Student: The target is a DNA alkylation repair protein from Burkholderiaceae: MNTWKDFVGDLMKIESLRLARDEAVENWGADIPTTLLFGRLGKSVAERFDEYSPEDRAYIFDTIERGMRSKSVDLKTFVATGLLESLYTQARGDDAFLTRMEVHLGSVSRAHLRDWGMWHQS

The starting binder is a nanobody: EVQLVESGGGLVQPGRSLTLSCAASGSIFNVLFMGWYRQAPGKQRELVAAIYAGSLIYADSVKGRFTISRDNAKNSIYLQMNSLRPEDTALYYCARVEMYNGWKDYWGQGTQVTVSS

The predicted pose of the binder on its target:
Amino acid sequence: MNTWKDFVGDLMKIESLRLARDEAVENWGADIPTTLLFGRLGKSVAERFDEYSPEDRAYIFDTIERGMRSKSVDLKTFVATGLLESLYTQARGDDAFLTRMEVHLGSVSRAHLRDWGMWHQS
Amino acid sequence: EVQLVESGGGLVQPGRSLTLSCAASGSIFNVLFMGWYRQAPGKQRELVAAIYAGSLIYADSVKGRFTISRDNAKNSIYLQMNSLRPEDTALYYCARVEMYNGWKDYWGQGTQVTVSS
């Protein structure tokens, strides 16, 4: 997985994420900034977290972690600043949900959100 | 709850300039995205220029002719449009995205720019 297009393609195997991508493009155009698209995917993951099957949830979070471990600086940045930060923003203020969501994060994803959350919590 | 109000549109001749303004009813500090989209009749909405994650972005069709800027004290962004062409004719929308209290999108009502002889 080396490009943001490959990463998004992997996530489109999940119907709710495919619908979120289609809505984002309809509202913001085909030239939607990549971080905004990733933010909308992160929002959808948060909103539908409890609706996913265990298999789909594992697939989604494994895909996110593979993006965070990419050698592509651009892809890693889009996953971190768009998808993960959007996901966390939806979860904060609900400690029970945040705890459930954090169990599924891989180590690189969790480290990023810990550092980012400390910087923005005040 | 945030309102965006565009102004500055009008009818101008090719080669002339216009400045569009967008005033927000609240602070524009810390927003993820604030910028300009345009839509011509029968066409898809397209990005023109934005302040995005602290950087400026422009559509290729407007680079070198359009400049986006902001004034945090007035909670406003501006689009300076130079060397206007008939293909710049569109309804221009101000748009804003913020993430800190959930993902929220805001759109203005639009201001018409018409470039014609």

How does it sit on the target?

Tutor: The structures and outcomes we discuss come from a structural model, so they are plausible predictions that no measurement has confirmed. Numbering runs sequentially along each chain, without an antibody scheme.

The site is mostly helical. Target Trp28 is surrounded by the binder's Phe33 in CDR1, Ala95, Val97 and Asp105 in CDR3, and framework residues Tyr37 and Trp107. Tyr52 in CDR2 covers target Pro33, Thr35 and Leu36, while Trp103 in CDR3 lies along the target from Leu36 to Lys43.

Student: What happens on changing binder tyrosine 52 to tryptophan?

Tutor: The mutant is a poorer predicted binder than the start, which remains our incumbent, the best design so far. Besides packing, the tyrosine hydrogen bonds to the side chain and backbone of target Thr35. With tryptophan, no reliable binding arrangement emerges. Its larger ring system may not fit this patch.

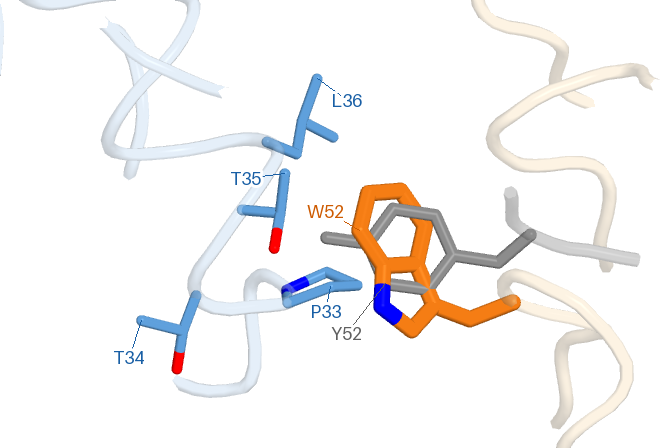
Tyrosine 52 to tryptophan, with the old side chain gray, the new one orange, and target Pro33, Thr34, Thr35 and Leu36 blue. In every panel, a dashed line is a polar contact in that particular model; the text follows the consensus of the predictions, so the two can differ.

Student: And glycine 102 to lysine, in CDR3?

Tutor: It underperforms in silico. The glycine only grazes target Thr89 and Gln90, and the lysine mutant cannot be placed with confidence. The loop may need glycine's small size or backbone freedom.

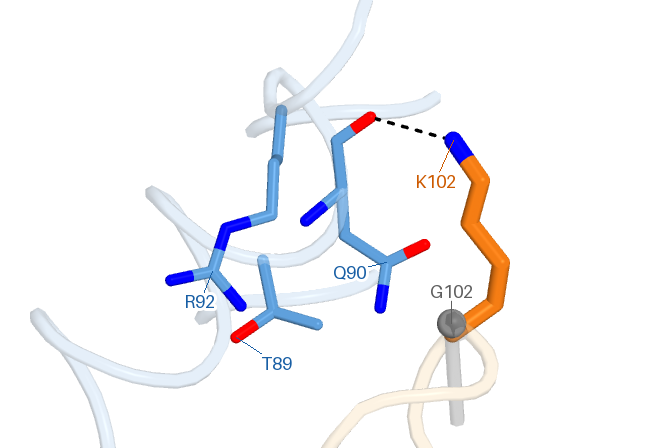
Glycine 102 to lysine, beside target Thr89, Gln90 and Arg92.

Student: What about its neighbour, asparagine 101 to proline?

Tutor: The modelled interface is about as good as before, so the incumbent stays. The asparagine has no consistent target contact, while proline brushes target Thr89. Elsewhere, binder Leu32 loses its packing against target Leu36, and binder Tyr100 its backbone hydrogen bond to target Arg92, at no evident net cost.

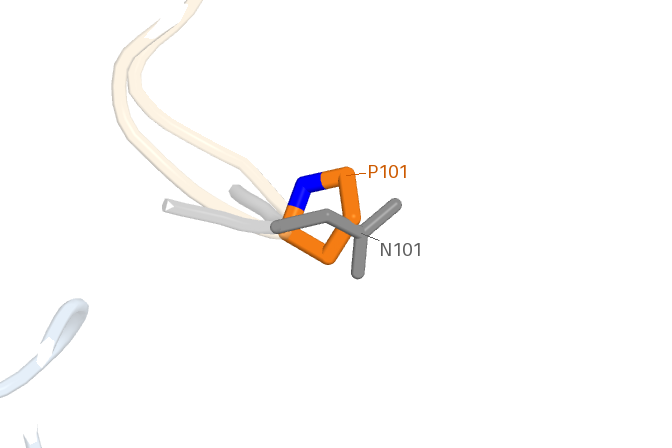
Asparagine 101 to proline, with no target residue near enough to draw.

Student: How does tryptophan 103 to leucine fare?

Tutor: The modelled interface deteriorates. The tryptophan spans target Leu36, Gly39, Arg40, Lys43 and Ser86, whereas leucine leaves the binder's position uncertain. A helical glycine leaves room for a flat ring to approach, and the smaller, branched leucine probably covers that surface poorly.

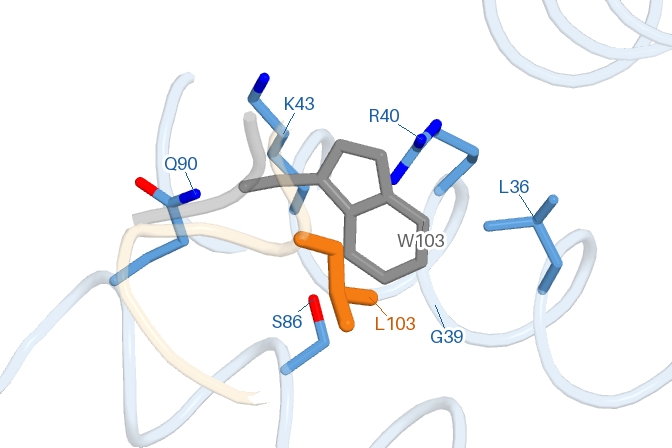
Tryptophan 103 to leucine, near target Leu36, Gly39, Arg40, Lys43 and Ser86.

Student: And tryptophan 103 to asparagine?

Tutor: That is a far poorer predicted binder, with no dependable placement. Asparagine is small and polar, so it likely cannot replace the ring's packing against target Leu36 and the hydrocarbon stems of Arg40 and Lys43.

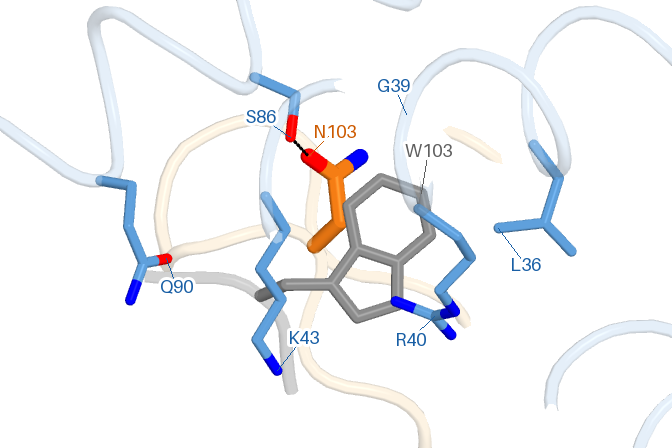
Tryptophan 103 to asparagine, facing target Leu36, Gly39, Arg40 and Lys43.

Student: What does valine 97 to leucine do?

Tutor: It underperforms the incumbent in silico. This CDR3 valine rests against target Trp28 and Leu36, and the mutant yields no convincing complex. Both side chains are hydrophobic, which suggests that leucine's extra length or different branching is the difficulty.

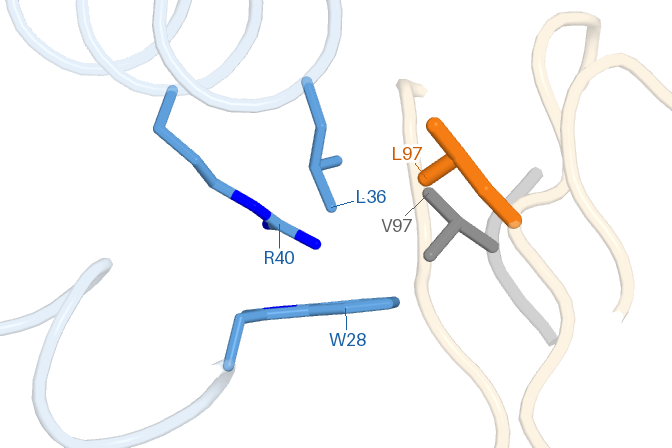
Valine 97 to leucine, with target Trp28, Leu36 and Arg40.

Student: Back in CDR2, what about tyrosine 52 to glutamine?

Tutor: The result is a poorer predicted binder, without a settled position on the target. Glutamine can form hydrogen bonds, but its flexible, polar side chain is probably a weak substitute for a ring against target Pro33 and Leu36.

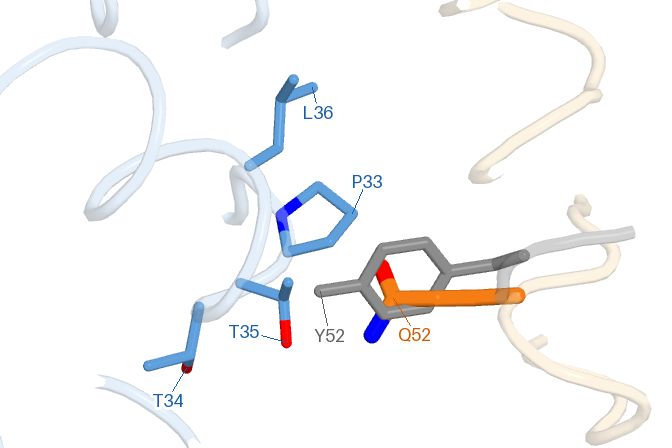
Tyrosine 52 to glutamine, beside target Pro33, Thr35 and Leu36.

Student: And tryptophan 103 to histidine?

Tutor: The modelled interface deteriorates sharply, and no trustworthy arrangement remains. Histidine is aromatic, but seemingly too small and polar to cover the helix around target Gly39.

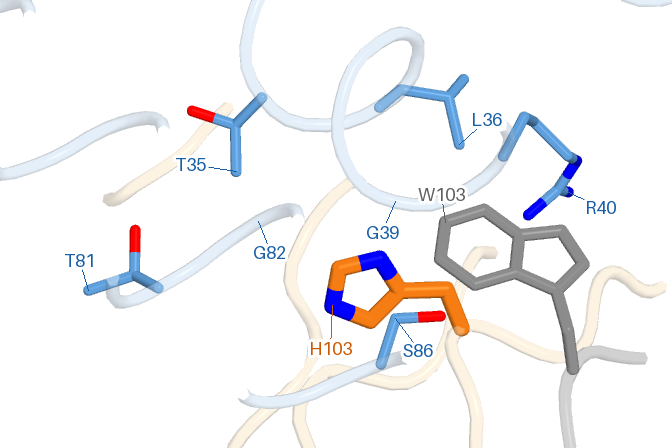
Tryptophan 103 to histidine, near target Leu36, Gly39, Arg40 and Ser86.

Student: What about tryptophan 103 to phenylalanine?

Tutor: This mutant underperforms in silico, and its placement is uncertain. Like leucine, phenylalanine costs less than asparagine or histidine. I infer that hydrophobicity helps on this stretch of the target, but that tryptophan's breadth matters too.

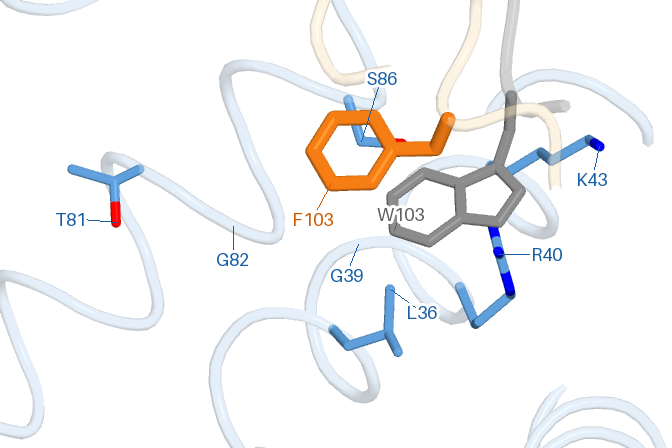
Tryptophan 103 to phenylalanine, with target Leu36, Gly39, Arg40, Lys43 and Ser86.

Student: How does tyrosine 52 to isoleucine fare?

Tutor: It is a better predicted binder and becomes the incumbent. Isoleucine keeps the packing against target Pro33, Thr35 and Leu36 while giving up the hydrogen bonds to Thr35. Binder Leu47 and Ile57 now also lie against target Pro33. A compact hydrophobic side chain may let these neighbours close around the proline, outweighing the lost bonds.

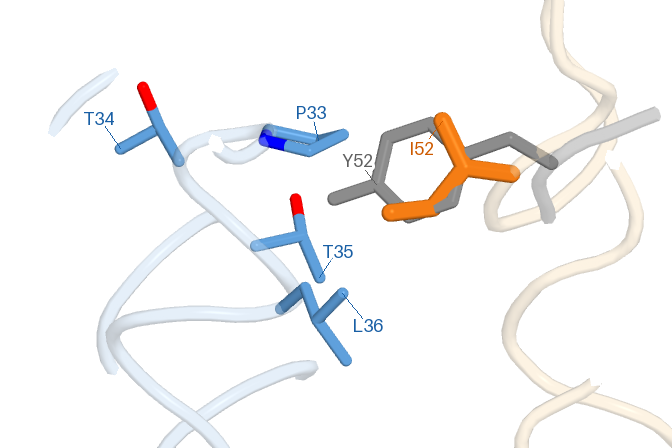
Tyrosine 52 to isoleucine, beside target Pro33, Thr35 and Leu36.

Student: With Ile52 carried forward, what does arginine 96 to tyrosine do?

Tutor: It performs about level in silico and is not kept. This CDR3 arginine scarcely reaches target Trp28, and tyrosine makes no lasting contact. Binder Met99 gains packing against target Glu85, binder Gly102 and target Thr89 form a hydrogen bond between their backbones, and binder Glu46 no longer sits near the similarly charged target Asp31. However, binder Leu32 loses contact with target Leu36. These shifts do not clearly explain the tie.

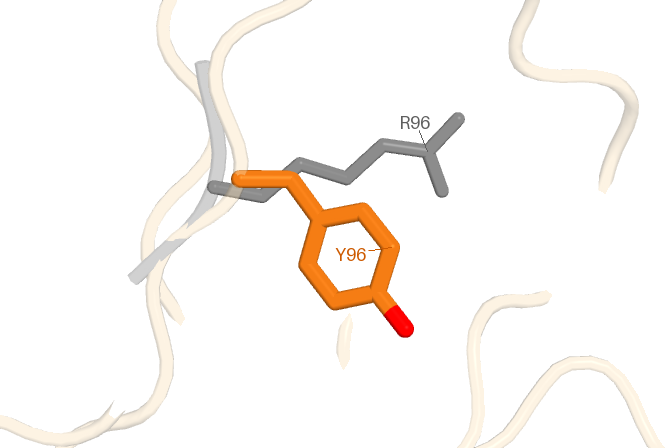
Arginine 96 to tyrosine, with no target residue close enough to show.

Student: And tryptophan 103 to phenylalanine on this incumbent?

Tutor: The modelled interface deteriorates. Phenylalanine lies against target Gly39, Lys43 and Ser86 but lacks tryptophan's contacts with Leu36 and Arg40. Binder Met99 also loses its packing against target Ser86, and binder Tyr100 its backbone hydrogen bond to target Arg92. Binder Glu46 is no longer close to target Asp31, but that apparently cannot offset the smaller ring's losses.

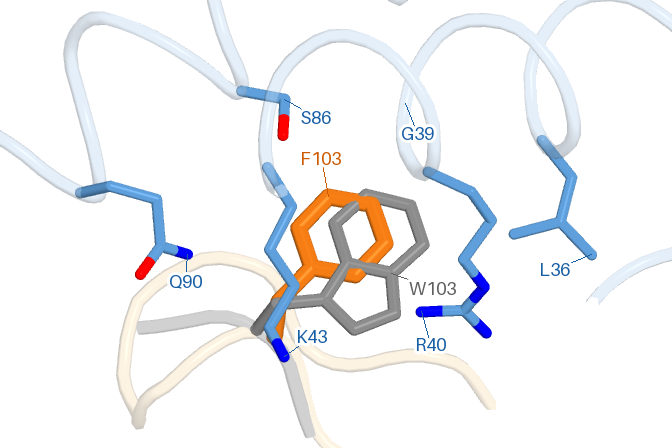
Tryptophan 103 to phenylalanine, near target Leu36, Gly39, Arg40, Lys43, Ser86 and Gln90.

Student: What about isoleucine 52 to arginine?

Tutor: It underperforms badly in silico, leaving no credible binding arrangement. A long, charged side chain is probably costly to bury where isoleucine meets the nonpolar target residues Pro33 and Leu36.

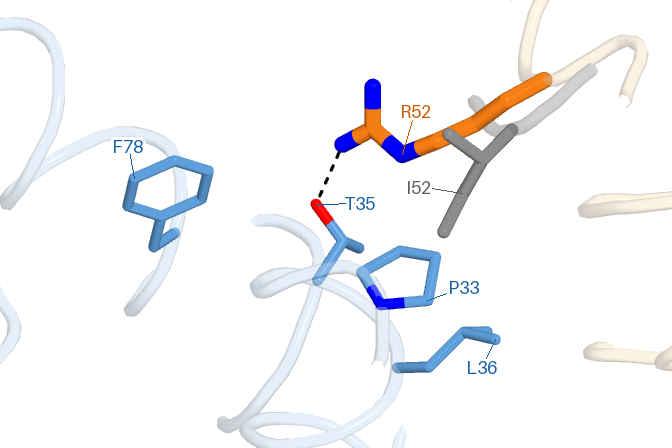
Isoleucine 52 to arginine, with target Pro33, Thr35, Leu36 and Phe78.

Student: And tryptophan 103 to asparagine, now alongside Ile52?

Tutor: It is again a far poorer predicted binder that cannot be placed reliably. Ile52 does not appear to compensate for removing the ring from target Leu36, Gly39, Arg40 and Lys43.

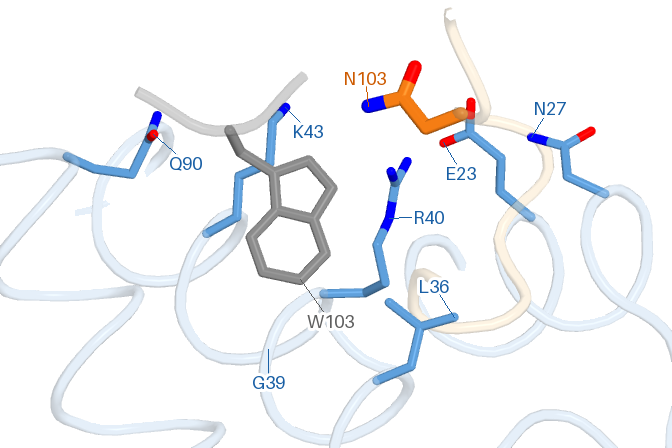
Tryptophan 103 to asparagine, overlaid on the earlier design's pose, near target Leu36, Gly39, Arg40 and Lys43.

Student: What does aspartate 105 to glutamate do?

Tutor: The modelled interface improves, making this the incumbent. Glutamate preserves aspartate's salt bridge to target Arg40 and packing against target Trp28, and adds a hydrogen bond to that tryptophan. Its extra methylene plausibly lets the carboxylate reach both partners.

Binder Met99 also gains packing against target Glu85 and a backbone hydrogen bond to target Thr89. Binder Leu32 leaves target Leu36, and the close approach of binder Glu46 to target Asp31 disappears, so the benefit may not be entirely local.

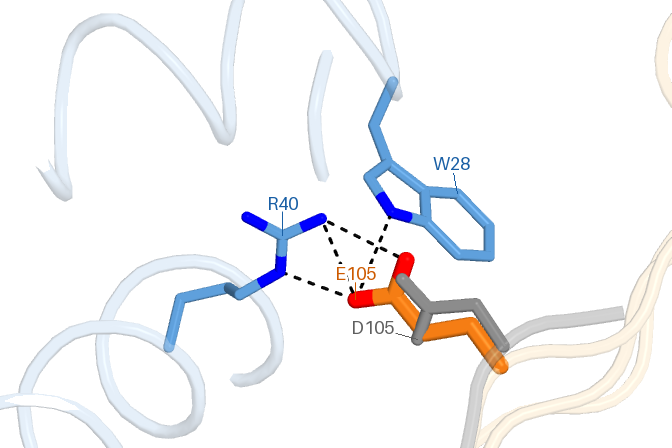
Aspartate 105 to glutamate, beside target Trp28 and Arg40.

Student: Keeping Ile52 and Glu105, what about phenylalanine 33 to tyrosine?

Tutor: That gives a poorer predicted binder. The CDR1 ring still meets target Trp28 and Pro33 but loses Leu36, and binder Leu47 comes away from target Pro33. The added hydroxyl may shift the ring within this nonpolar cluster.

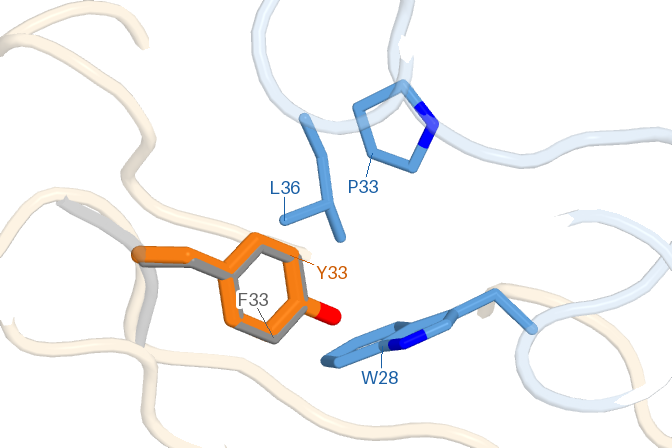
Phenylalanine 33 to tyrosine, with target Trp28, Pro33 and Leu36.

Student: And methionine 99 to arginine, in CDR3?

Tutor: It outperforms the incumbent in silico and replaces it. Arginine retains methionine's packing against target Glu85 and Ser86 and its backbone hydrogen bond to target Thr89. It adds a salt bridge to Glu85 and hydrogen bonds to Ser86 and the backbone of target Thr81. Its long stem seems to stand in for methionine, while its positive tip suits this acidic, polar patch.

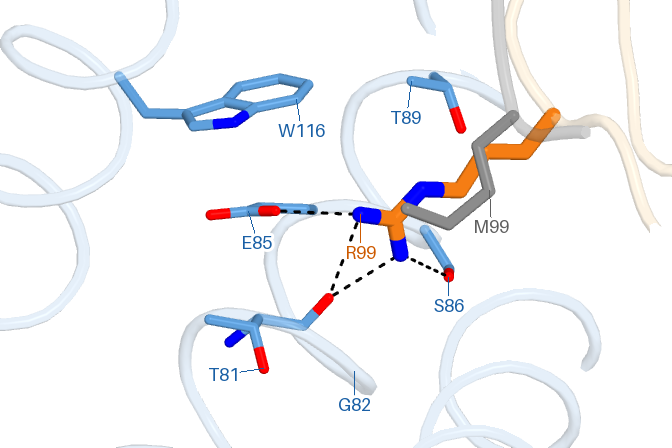
Methionine 99 to arginine, near target Thr81, Glu85, Ser86 and Thr89.

Student: Which design comes out best overall?

Tutor: The one combining tyrosine 52 to isoleucine, aspartate 105 to glutamate and methionine 99 to arginine. It is a far better predicted binder than the start, with a confidently modelled interface.

Its sequence is: EVQLVESGGGLVQPGRSLTLSCAASGSIFNVLFMGWYRQAPGKQRELVAAIIAGSLIYADSVKGRFTISRDNAKNSIYLQMNSLRPEDTALYYCARVERYNGWKEYWGQGTQVTVSS

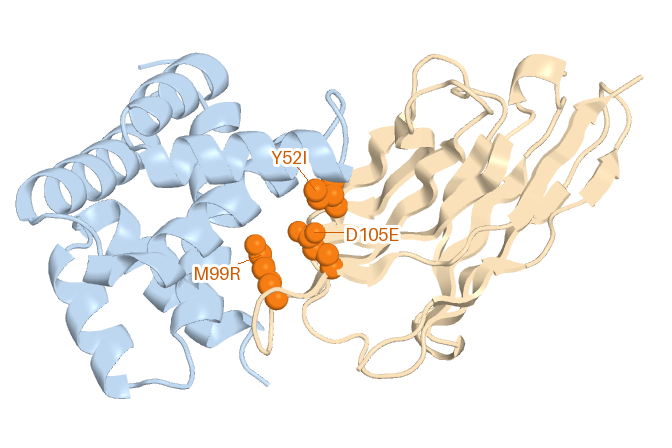
The whole final complex, with the target pale blue, the binder pale orange, and side chains that differ from the start as orange spheres.

Student: So what does this target want from a binder?

Tutor: The predictions favor a closely fitted hydrophobic core around target Trp28, Pro33 and Leu36. On the binder, that means phenylalanine at 33, valine at 97 and a compact nonpolar residue, isoleucine, at 52. Binder Tyr37, Leu47, Ile57, Ala95 and Trp107 support this core, and Tyr100 holds target Arg92, though no mutant tests them. Position 103 does best with tryptophan's broad ring across the helix at target Gly39.

Charge is favored where it can reach a partner: glutamate at 105 for target Arg40 and Trp28, and arginine at 99 for target Glu85 and its neighbours. The predictions argue against shrinking binder Trp103, especially to a polar residue, and against tryptophan, glutamine or arginine at 52, leucine at 97, tyrosine at 33 and lysine in place of Gly102.